# Fitting a minibinder to a bacterial DinB superfamily protein

This site on a bacterial DinB superfamily protein poses a problem of mixed chemistry. Histidines, arginines and asparagines lie among aromatic rings and aliphatic side chains, so a binder has to cover greasy surface without stranding the polar groups beside it. All structures and binding outcomes here are computed, and none has been measured.

Target sequence: MLKESLKTIFSRDLKKLQTEIEQYQNERNIWLTDHNISNSAGNLCLHLVGNLNTYIGKELGKTEYIRDRPLEFSLKDVPRAELVHKIEATIQMVNDTLNDLTEDDLNRDYPAVKVVEGGSSTGFMLIHLAAHLGYHLGQINYHRRLLDL

The starting binder, 87 residues long: SAALRLLRAMVEEMEGLLEAGRSDDAMAYIKDNKEELAEAFADVYLNGKGDPEAKKVVSRLYFIEDLLDGQDDLLDPSYFAEVVARR

A model of the two together, with the target as the first chain:
Amino acid sequence: MLKESLKTIFSRDLKKLQTEIEQYQNERNIWLTDHNISNSAGNLCLHLVGNLNTYIGKELGKTEYIRDRPLEFSLKDVPRAELVHKIEATIQMVNDTLNDLTEDDLNRDYPAVKVVEGGSSTGFMLIHLAAHLGYHLGQINYHRRLLDL
Amino acid sequence: SAALRLLRAMVEEMEGLLEAGRSDDAMAYIKDNKEELAEAFADVYLNGKGDPEAKKVVSRLYFIEDLLDGQDDLLDPSYFAEVVARR
Repeated sequence: MLKESLKTIFSRDLKKLQTEIEQYQNERNIWLTDHNISNSAGNLCLHLVGNLNTYIGKELGKTEYIRDRPLEFSLKDVPRAELVHKIEATIQMVNDTLNDLTEDDLNRDYPAVKVVEGGSSTGFMLIHLAAHLGYHLGQINYHRRLLDL
Repeated sequence: SAALRLLRAMVEEMEGLLEAGRSDDAMAYIKDNKEELAEAFADVYLNGKGDPEAKKVVSRLYFIEDLLDGQDDLLDPSYFAEVVARR
């Protein structure tokens, strides 16, 4: 039950992320920052891609993904088509990885970084990652609504 | 290296605070030490390529940063990218 719920939430929210990026009327506005908005939607998108490809793809799915977090926040003007491609690849990776996990796998300790107070299980880590995706998706939605003028 | 030993010690301090449920204290630790943390990270990031221990410490730091994302300007990930770019 938890695995299927997580698959649904990740698929739903990553598709929303793709739609948000596609909805910018002016592609360059994806990269805007402003007085109180220090991270553009483009950087947050790259950040989500790096986060999920690391803590789901590499650590659970055993992909060869190599994360460069500083680059996630220093890149600018990555073409929209490239961002959409990265989101699509991330959707596929999450689906493939979660399909291979059992409910017993979710009850085991997450195999990499220490998980915070409240849980050490892979299931808890996946819940955390889904919440993290939702948090930044909300930031991106408001970035678009406020700055895509 | 000295930068790696320092970075590992700082990461361990933050992990201890987070495991104890003391997220506000972990945030304060980062704020109080942000320059030292960023400089140690930049050294390890630029000079620790190929060192398995450096990779592990960096991965642990990235998770902490992701966990604390958006809590405060001092934890803005763009600051760390700027320090790396200056080097």

Each mutant is built on the best design so far, and its mutations are carried forward only if it improves on that design.

## The polar centre and helix 1

We begin with D66P in binder helix 3, where the aspartate hydrogen-bonds to target N51 and forms salt bridges with target R67 and R69. Predicted binding deteriorates sharply against the starting design. The mutant cannot be placed reliably on the target. Proline removes the carboxylate and also disrupts helical hydrogen bonding, and either could be responsible.

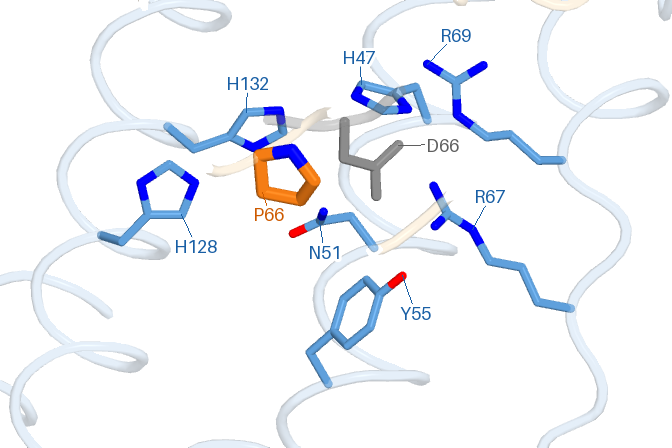
Binder D66P near target N51, R67 and R69, with the old side chain gray, the new one orange and target residues blue. Dashes in these pictures mark polar contacts in a single prediction; a bond that most other predictions lack is treated as absent in the text.

E19G and A20M come together in helix 1. Binder E19 lies against target K114 and pairs with its charge, while A20 has no consistent partner. The model says the pair leaves the interface about as strong as before. Both new residues merely graze target E117, suggesting that the salt bridge is worth little.

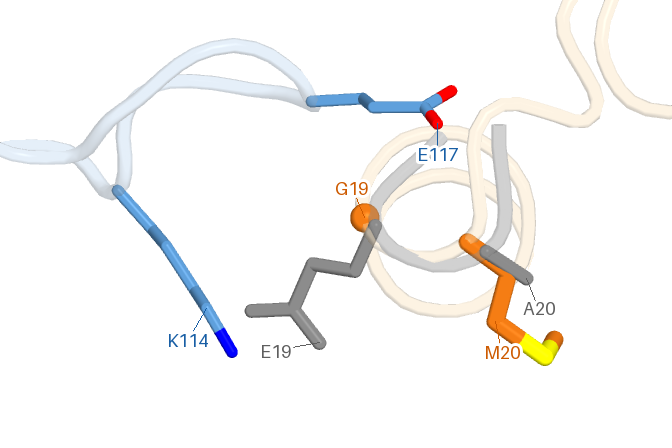
Binder E19G and A20M with target K114 and E117.

E15D shortens a helix 1 side chain that makes no lasting contact with the target. The modelled interface is plausibly as stable as before. The aspartate finds no partner either, and although binder E19 stops leaning on target K114, that seems to cost little.

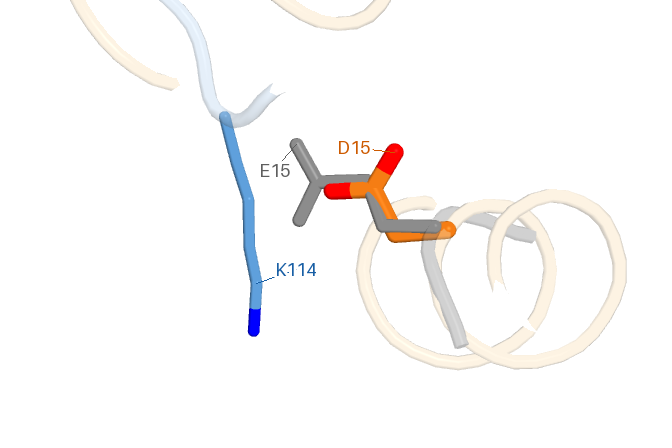
Binder E15D with target K114.

## Helix 3 and the histidines

Y62R and F63L replace neighbouring rings in helix 3. Binder Y62 rests on target R69 and P70; F63 lies against target Y55, V113 and M125, with a backbone hydrogen bond to Y55. Judged against the starting design, the mutant's predicted hold is far looser. The arginine reaches the backbone of target R67 but leaves P70, the leucine gives up M125 and the Y55 bond, and binder D66 loses target N51. Lost aromatic packing or a positive charge beside the target's arginines could each be to blame.

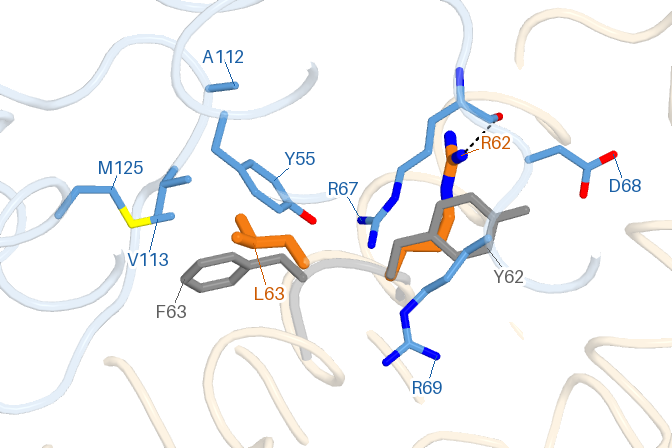
Binder F63L and Y62R with target Y55, R67, R69, V113 and M125.

D69N neutralizes a binder loop residue that hydrogen-bonds to target H47, H132 and H136 and forms a salt bridge with target R69. The prediction is that the binder probably holds on about as tightly. Yet the asparagine only brushes H132 and H136. The contacts do not explain why losing that network costs so little.

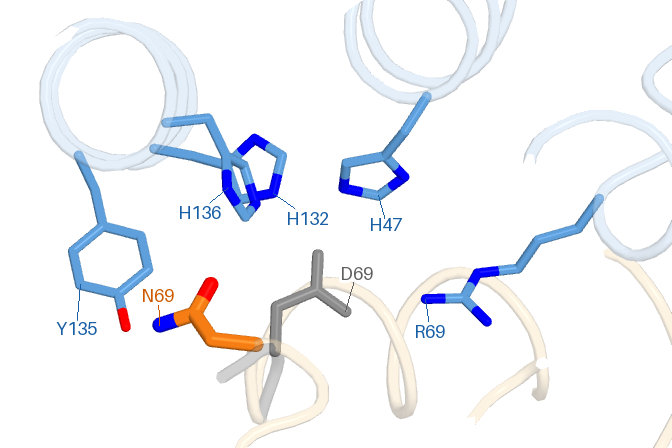
Binder D69N with target H47, R69, H132 and H136.

L67Y puts a ring in helix 3 where the leucine only just reaches target V116 and H128. Predicted binding improves, making this the best design so far. The tyrosine settles against both residues, and binder L18 gains a backbone hydrogen bond with target E117. The larger side chain probably fills space that leucine left open.

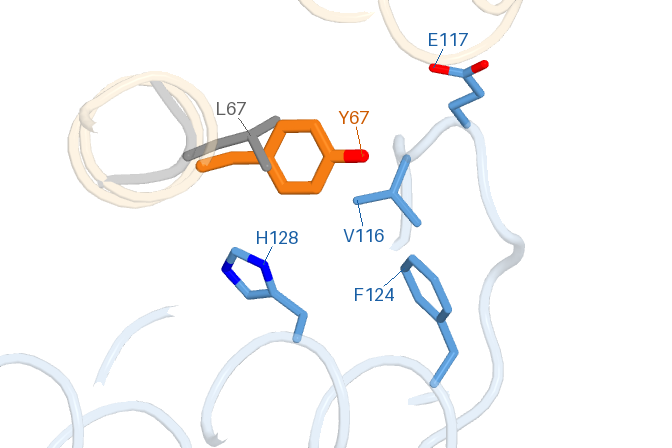
Binder L67Y with target V116, E117 and H128.

G16A and Y67F follow. Binder G16, in helix 1, has no regular contact, while Y67 sits against target V116 and H128. The model says the interface keeps roughly its strength. Alanine stays clear of the target and phenylalanine keeps the tyrosine's partners, so the hydroxyl looks dispensable. The design with Y67 remains our reference.

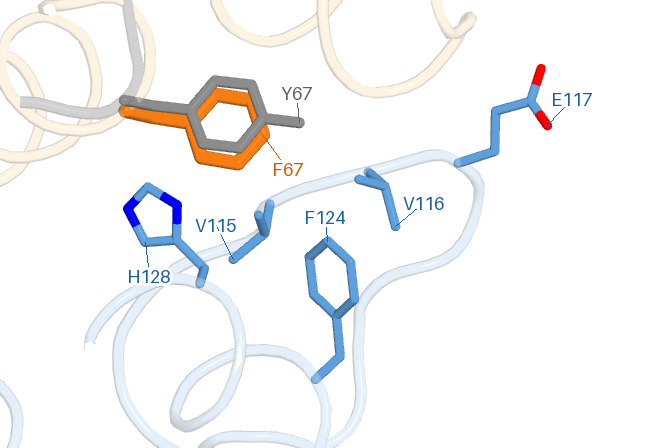
Binder Y67F, made alongside G16A, with target V116 and H128.

Y67F now appears with E82R, again removing the hydroxyl from the ring beside target V116 and H128, and reversing a charge in helix 4 that has no steady partner. The modelled interface is plausibly more stable, and both mutations are carried forward. Binder F67 adds target F124, binder D76 hydrogen-bonds to target S38 and N39, and binder D69 nestles against target H132 while losing its salt bridge. R82 makes no lasting contact. The previous mutant hints that the arginine helps indirectly, but neither mutation is tested alone.

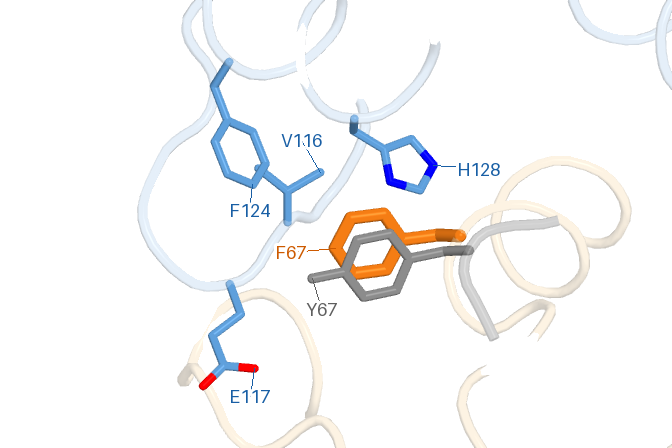
Binder Y67F, made alongside E82R, with target V116, F124 and H128.

## Around target P70, F73 and N39

A81G removes the helix 4 methyl group that rests on target P70. Predicted binding falls far below that of the best design so far. Glycine makes no stable contact, binder D76 loses its bond to target N39, and binder D69 eases off target H132. The methyl probably fills a small gap, and glycine may also loosen the helix.

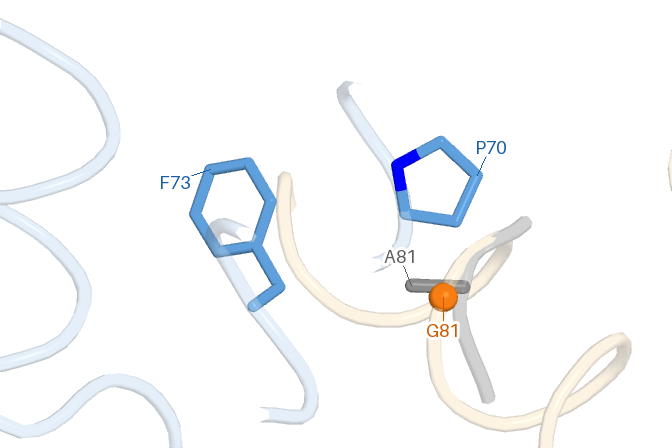
Binder A81G with target P70 and F73.

Y45F takes the hydroxyl from a helix 2 tyrosine that hydrogen-bonds to target D68 and lies against both D68 and P70. The model says this weakens the interface. Phenylalanine keeps P70 but loses D68 altogether. Unlike the hydroxyl at binder position 67, this one has a carboxylate partner, which likely explains its value.

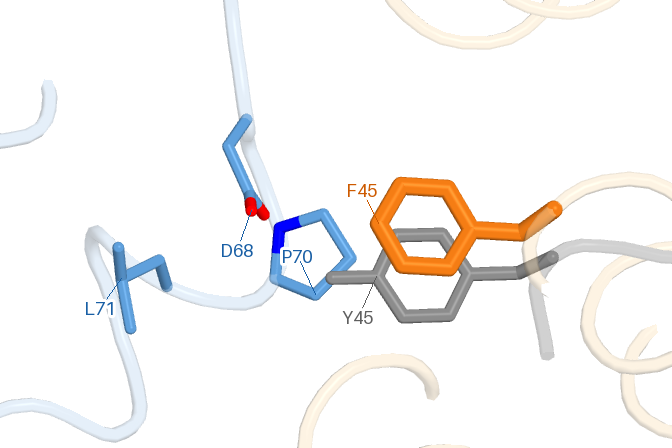
Binder Y45F with target D68 and P70.

E19N, F41E and Y45Q arrive together. Binder E19 now leans on target V115, F41 and Y45 cover target P70 from helix 2, and Y45 also bonds to target D68. The predicted interface is plausibly much less stable. The pose shifts: N19 and E41 only skim the old partners, Q45 has none, and binder D76 lets go of target S38 and N39. Replacing the rings around a proline with polar groups is a likely cause, though the effects cannot be separated.

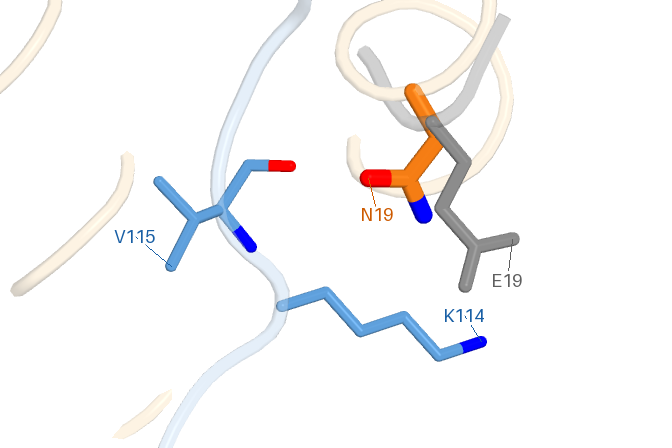
Binder E19N, made alongside F41E and Y45Q, with target K114 and V115.

S78F enlarges a helix 4 serine that hydrogen-bonds to target N39 and touches target F73. Against the best design so far, the computed hold is looser. The ring spreads over target S38, N39, N43 and F73, but the serine's hydrogen bond goes, as do those from binder D76 to S38 and N39. The extra bulk seems a poor trade for those polar contacts.

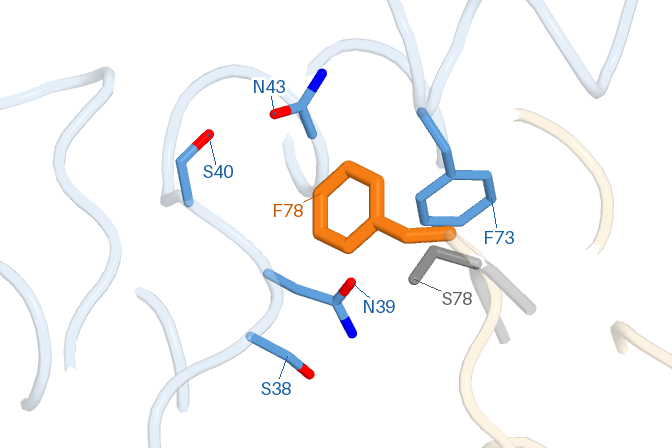
Binder S78F with target S38, N39, N43 and F73.

S78E puts a carboxylate in place of the same serine, beside target N39 and F73. By the prediction, the binder probably holds less tightly. The glutamate engages nothing consistently, and binder D76 again loses target S38 and N39. With both a greasy and a charged replacement doing worse, this corner appears to suit a small hydrogen-bonding residue.

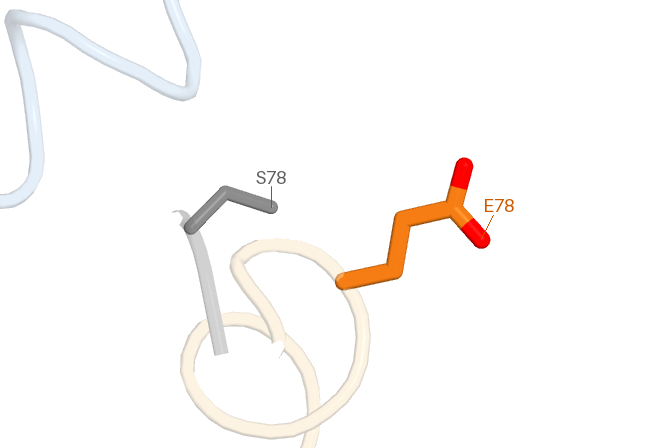
Binder S78E, with the old binder laid onto the new pose and no target residue near enough to draw.

## Helix 3 and its flanks

S23A, E65L and F67I are made together. Binder S23, in helix 2, has no settled partner; E65 lies along target R69 in a salt bridge; F67 contacts target V116, F124 and H128. Predicted binding improves, and this becomes the best design so far. Alanine now meets target E117, leucine stays against R69, and isoleucine sits on target M125 and H128. Binder D66 switches its hydrogen bond from target N51 to Y55. Better nonpolar fit may outweigh the lost salt bridge, but no single mutation can take the credit.

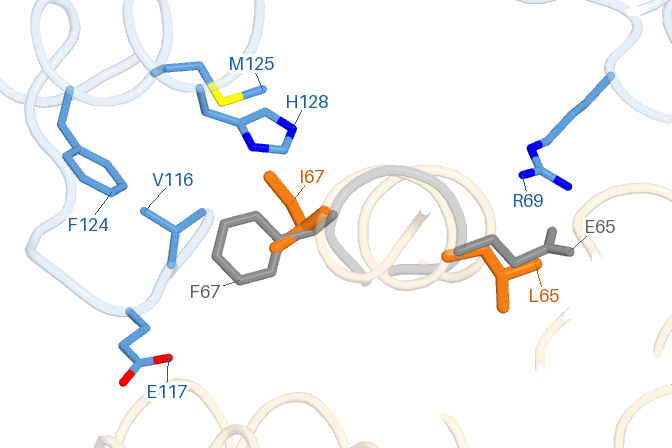
Binder F67I and E65L, made alongside S23A, with target R69, V116, F124, M125 and H128.

Next come L18V, D66F and S78Q. Binder L18 grazes target V115, D66 bonds to target Y55, R67 and R69, and S78 contacts target N39 and F73. The model says the interface weakens greatly. Valine remains peripheral, and glutamine keeps the serine's partners. Phenylalanine reaches target N51, Y55, M125, H128, L129 and H132, but the salt bridges vanish and binder Y62, L65 and I67 each lose packing. As with D66P, the missing carboxylate is a suspect, though here it is not isolated.

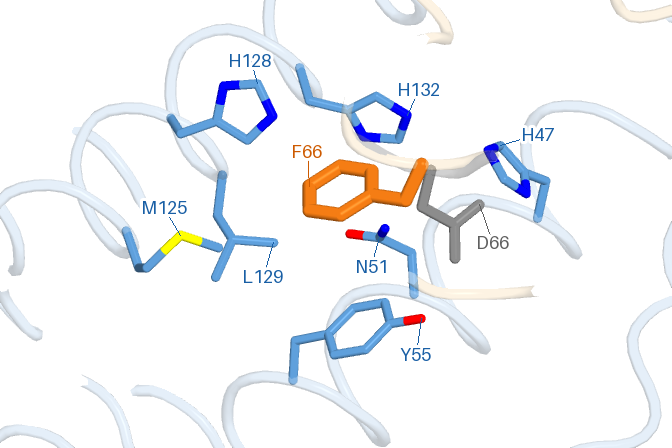
Binder D66F, made alongside L18V and S78Q, with target N51, Y55, M125, H128 and H132.

F63T, P77Y and S78R alter both helix 3 and the approach to helix 4. Binder F63 contacts target Y55, V116 and M125; P77 rests on target F73, its backbone bonded to target R69; S78 meets target N39 and F73. The modelled interface is plausibly far less stable. Threonine touches only target V113, binder I67 loses its packing, and tyrosine keeps R69 and F73 but not the backbone bond. Arginine makes new hydrogen bonds but brings its charge close to target K76. Any of these could contribute, though this is the second large drop involving the loss of binder F63.

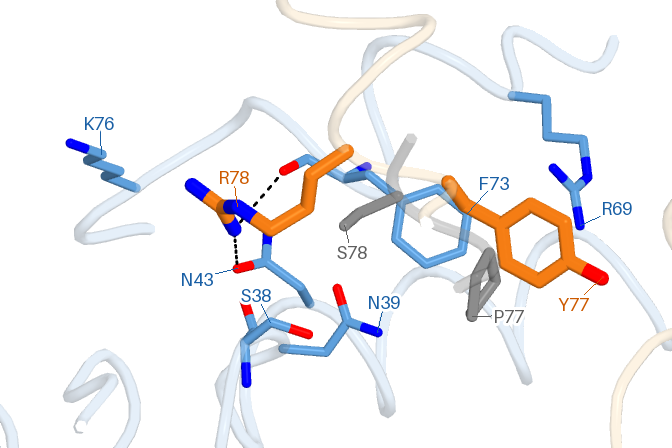
Binder S78R and P77Y, made alongside F63T, with target S38, N39, R69, F73 and K76.

Y62E makes an acid of the helix 3 ring that lies on target R69 and P70. Judged against the best design so far, the predicted hold is neither firmer nor looser. Glutamate keeps only R69, and binder F63 loses its backbone bond to target Y55. The ring thus seems optional, which points the earlier Y62R and F63L result toward the positive charge or the leucine.

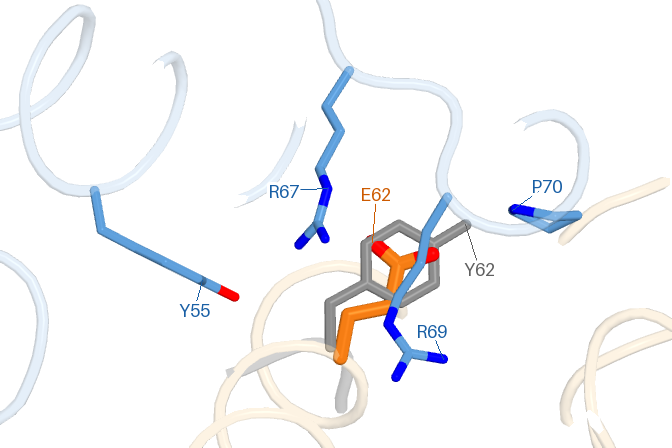
Binder Y62E with target R69 and P70.

E19A trims the helix 1 glutamate that leans on target V115. The computed result is probably just as tight a complex. Alanine still reaches V115, consistent with the earlier hint that this charge matters little.

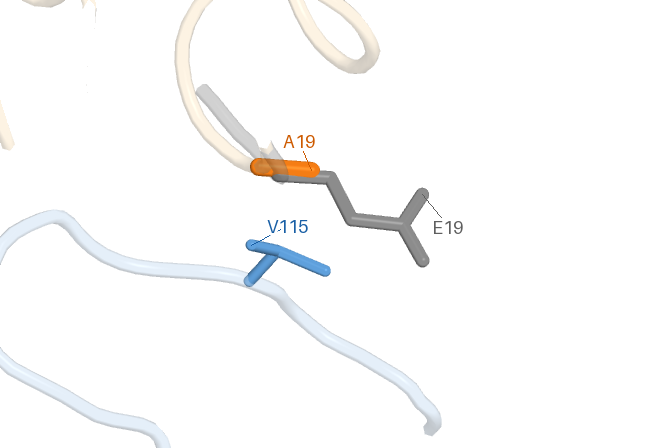
Binder E19A with target V115.

## What the target asks of a binder

The best design overall carries S23A, E65L, L67I and E82R. Its interface is confidently modelled, and its predicted binding is far better than at the start.

Final sequence: SAALRLLRAMVEEMEGLLEAGRADDAMAYIKDNKEELAEAFADVYLNGKGDPEAKKVVSRLYFILDILDGQDDLLDPSYFARVVARR

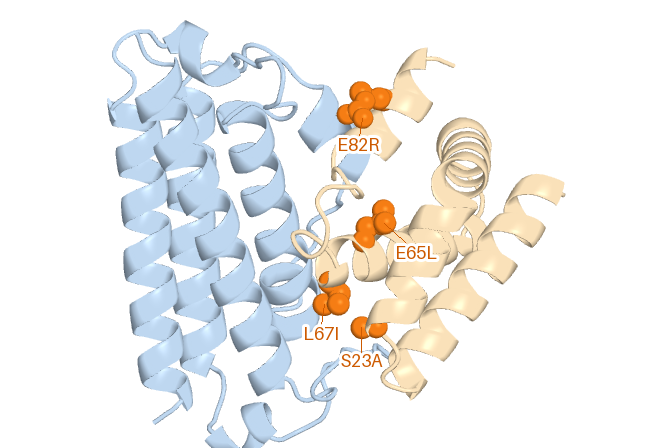
The final complex, with the target pale blue, the binder pale orange and side chains that differ from the start as orange spheres.

The predictions favor a helix 3 with an aspartate at binder position 66, facing target R67 and R69, between hydrophobic residues at 63 and 67. Phenylalanine at 63 covers target Y55 and M125, although its replacements are only tested in combination. At 67, tyrosine, phenylalanine and isoleucine all feature in improved designs, each against target H128.

Around target P70, the predictions favor alanine at binder 81 and tyrosine at 45, its hydroxyl reaching target D68, with F41 probably helping. Binder S78 and D76 supply compact polar partners for target S38 and N39. Binder positions 15, 19 and 62 look more forgiving, and 69 accepts asparagine despite facing the histidines.

The changes to avoid are proline at binder 66, glycine at 81, loss of the Y45 hydroxyl and larger side chains at 78. In these models, touching more of the target is no guarantee of improvement, especially when a bulky group displaces well-placed polar contacts.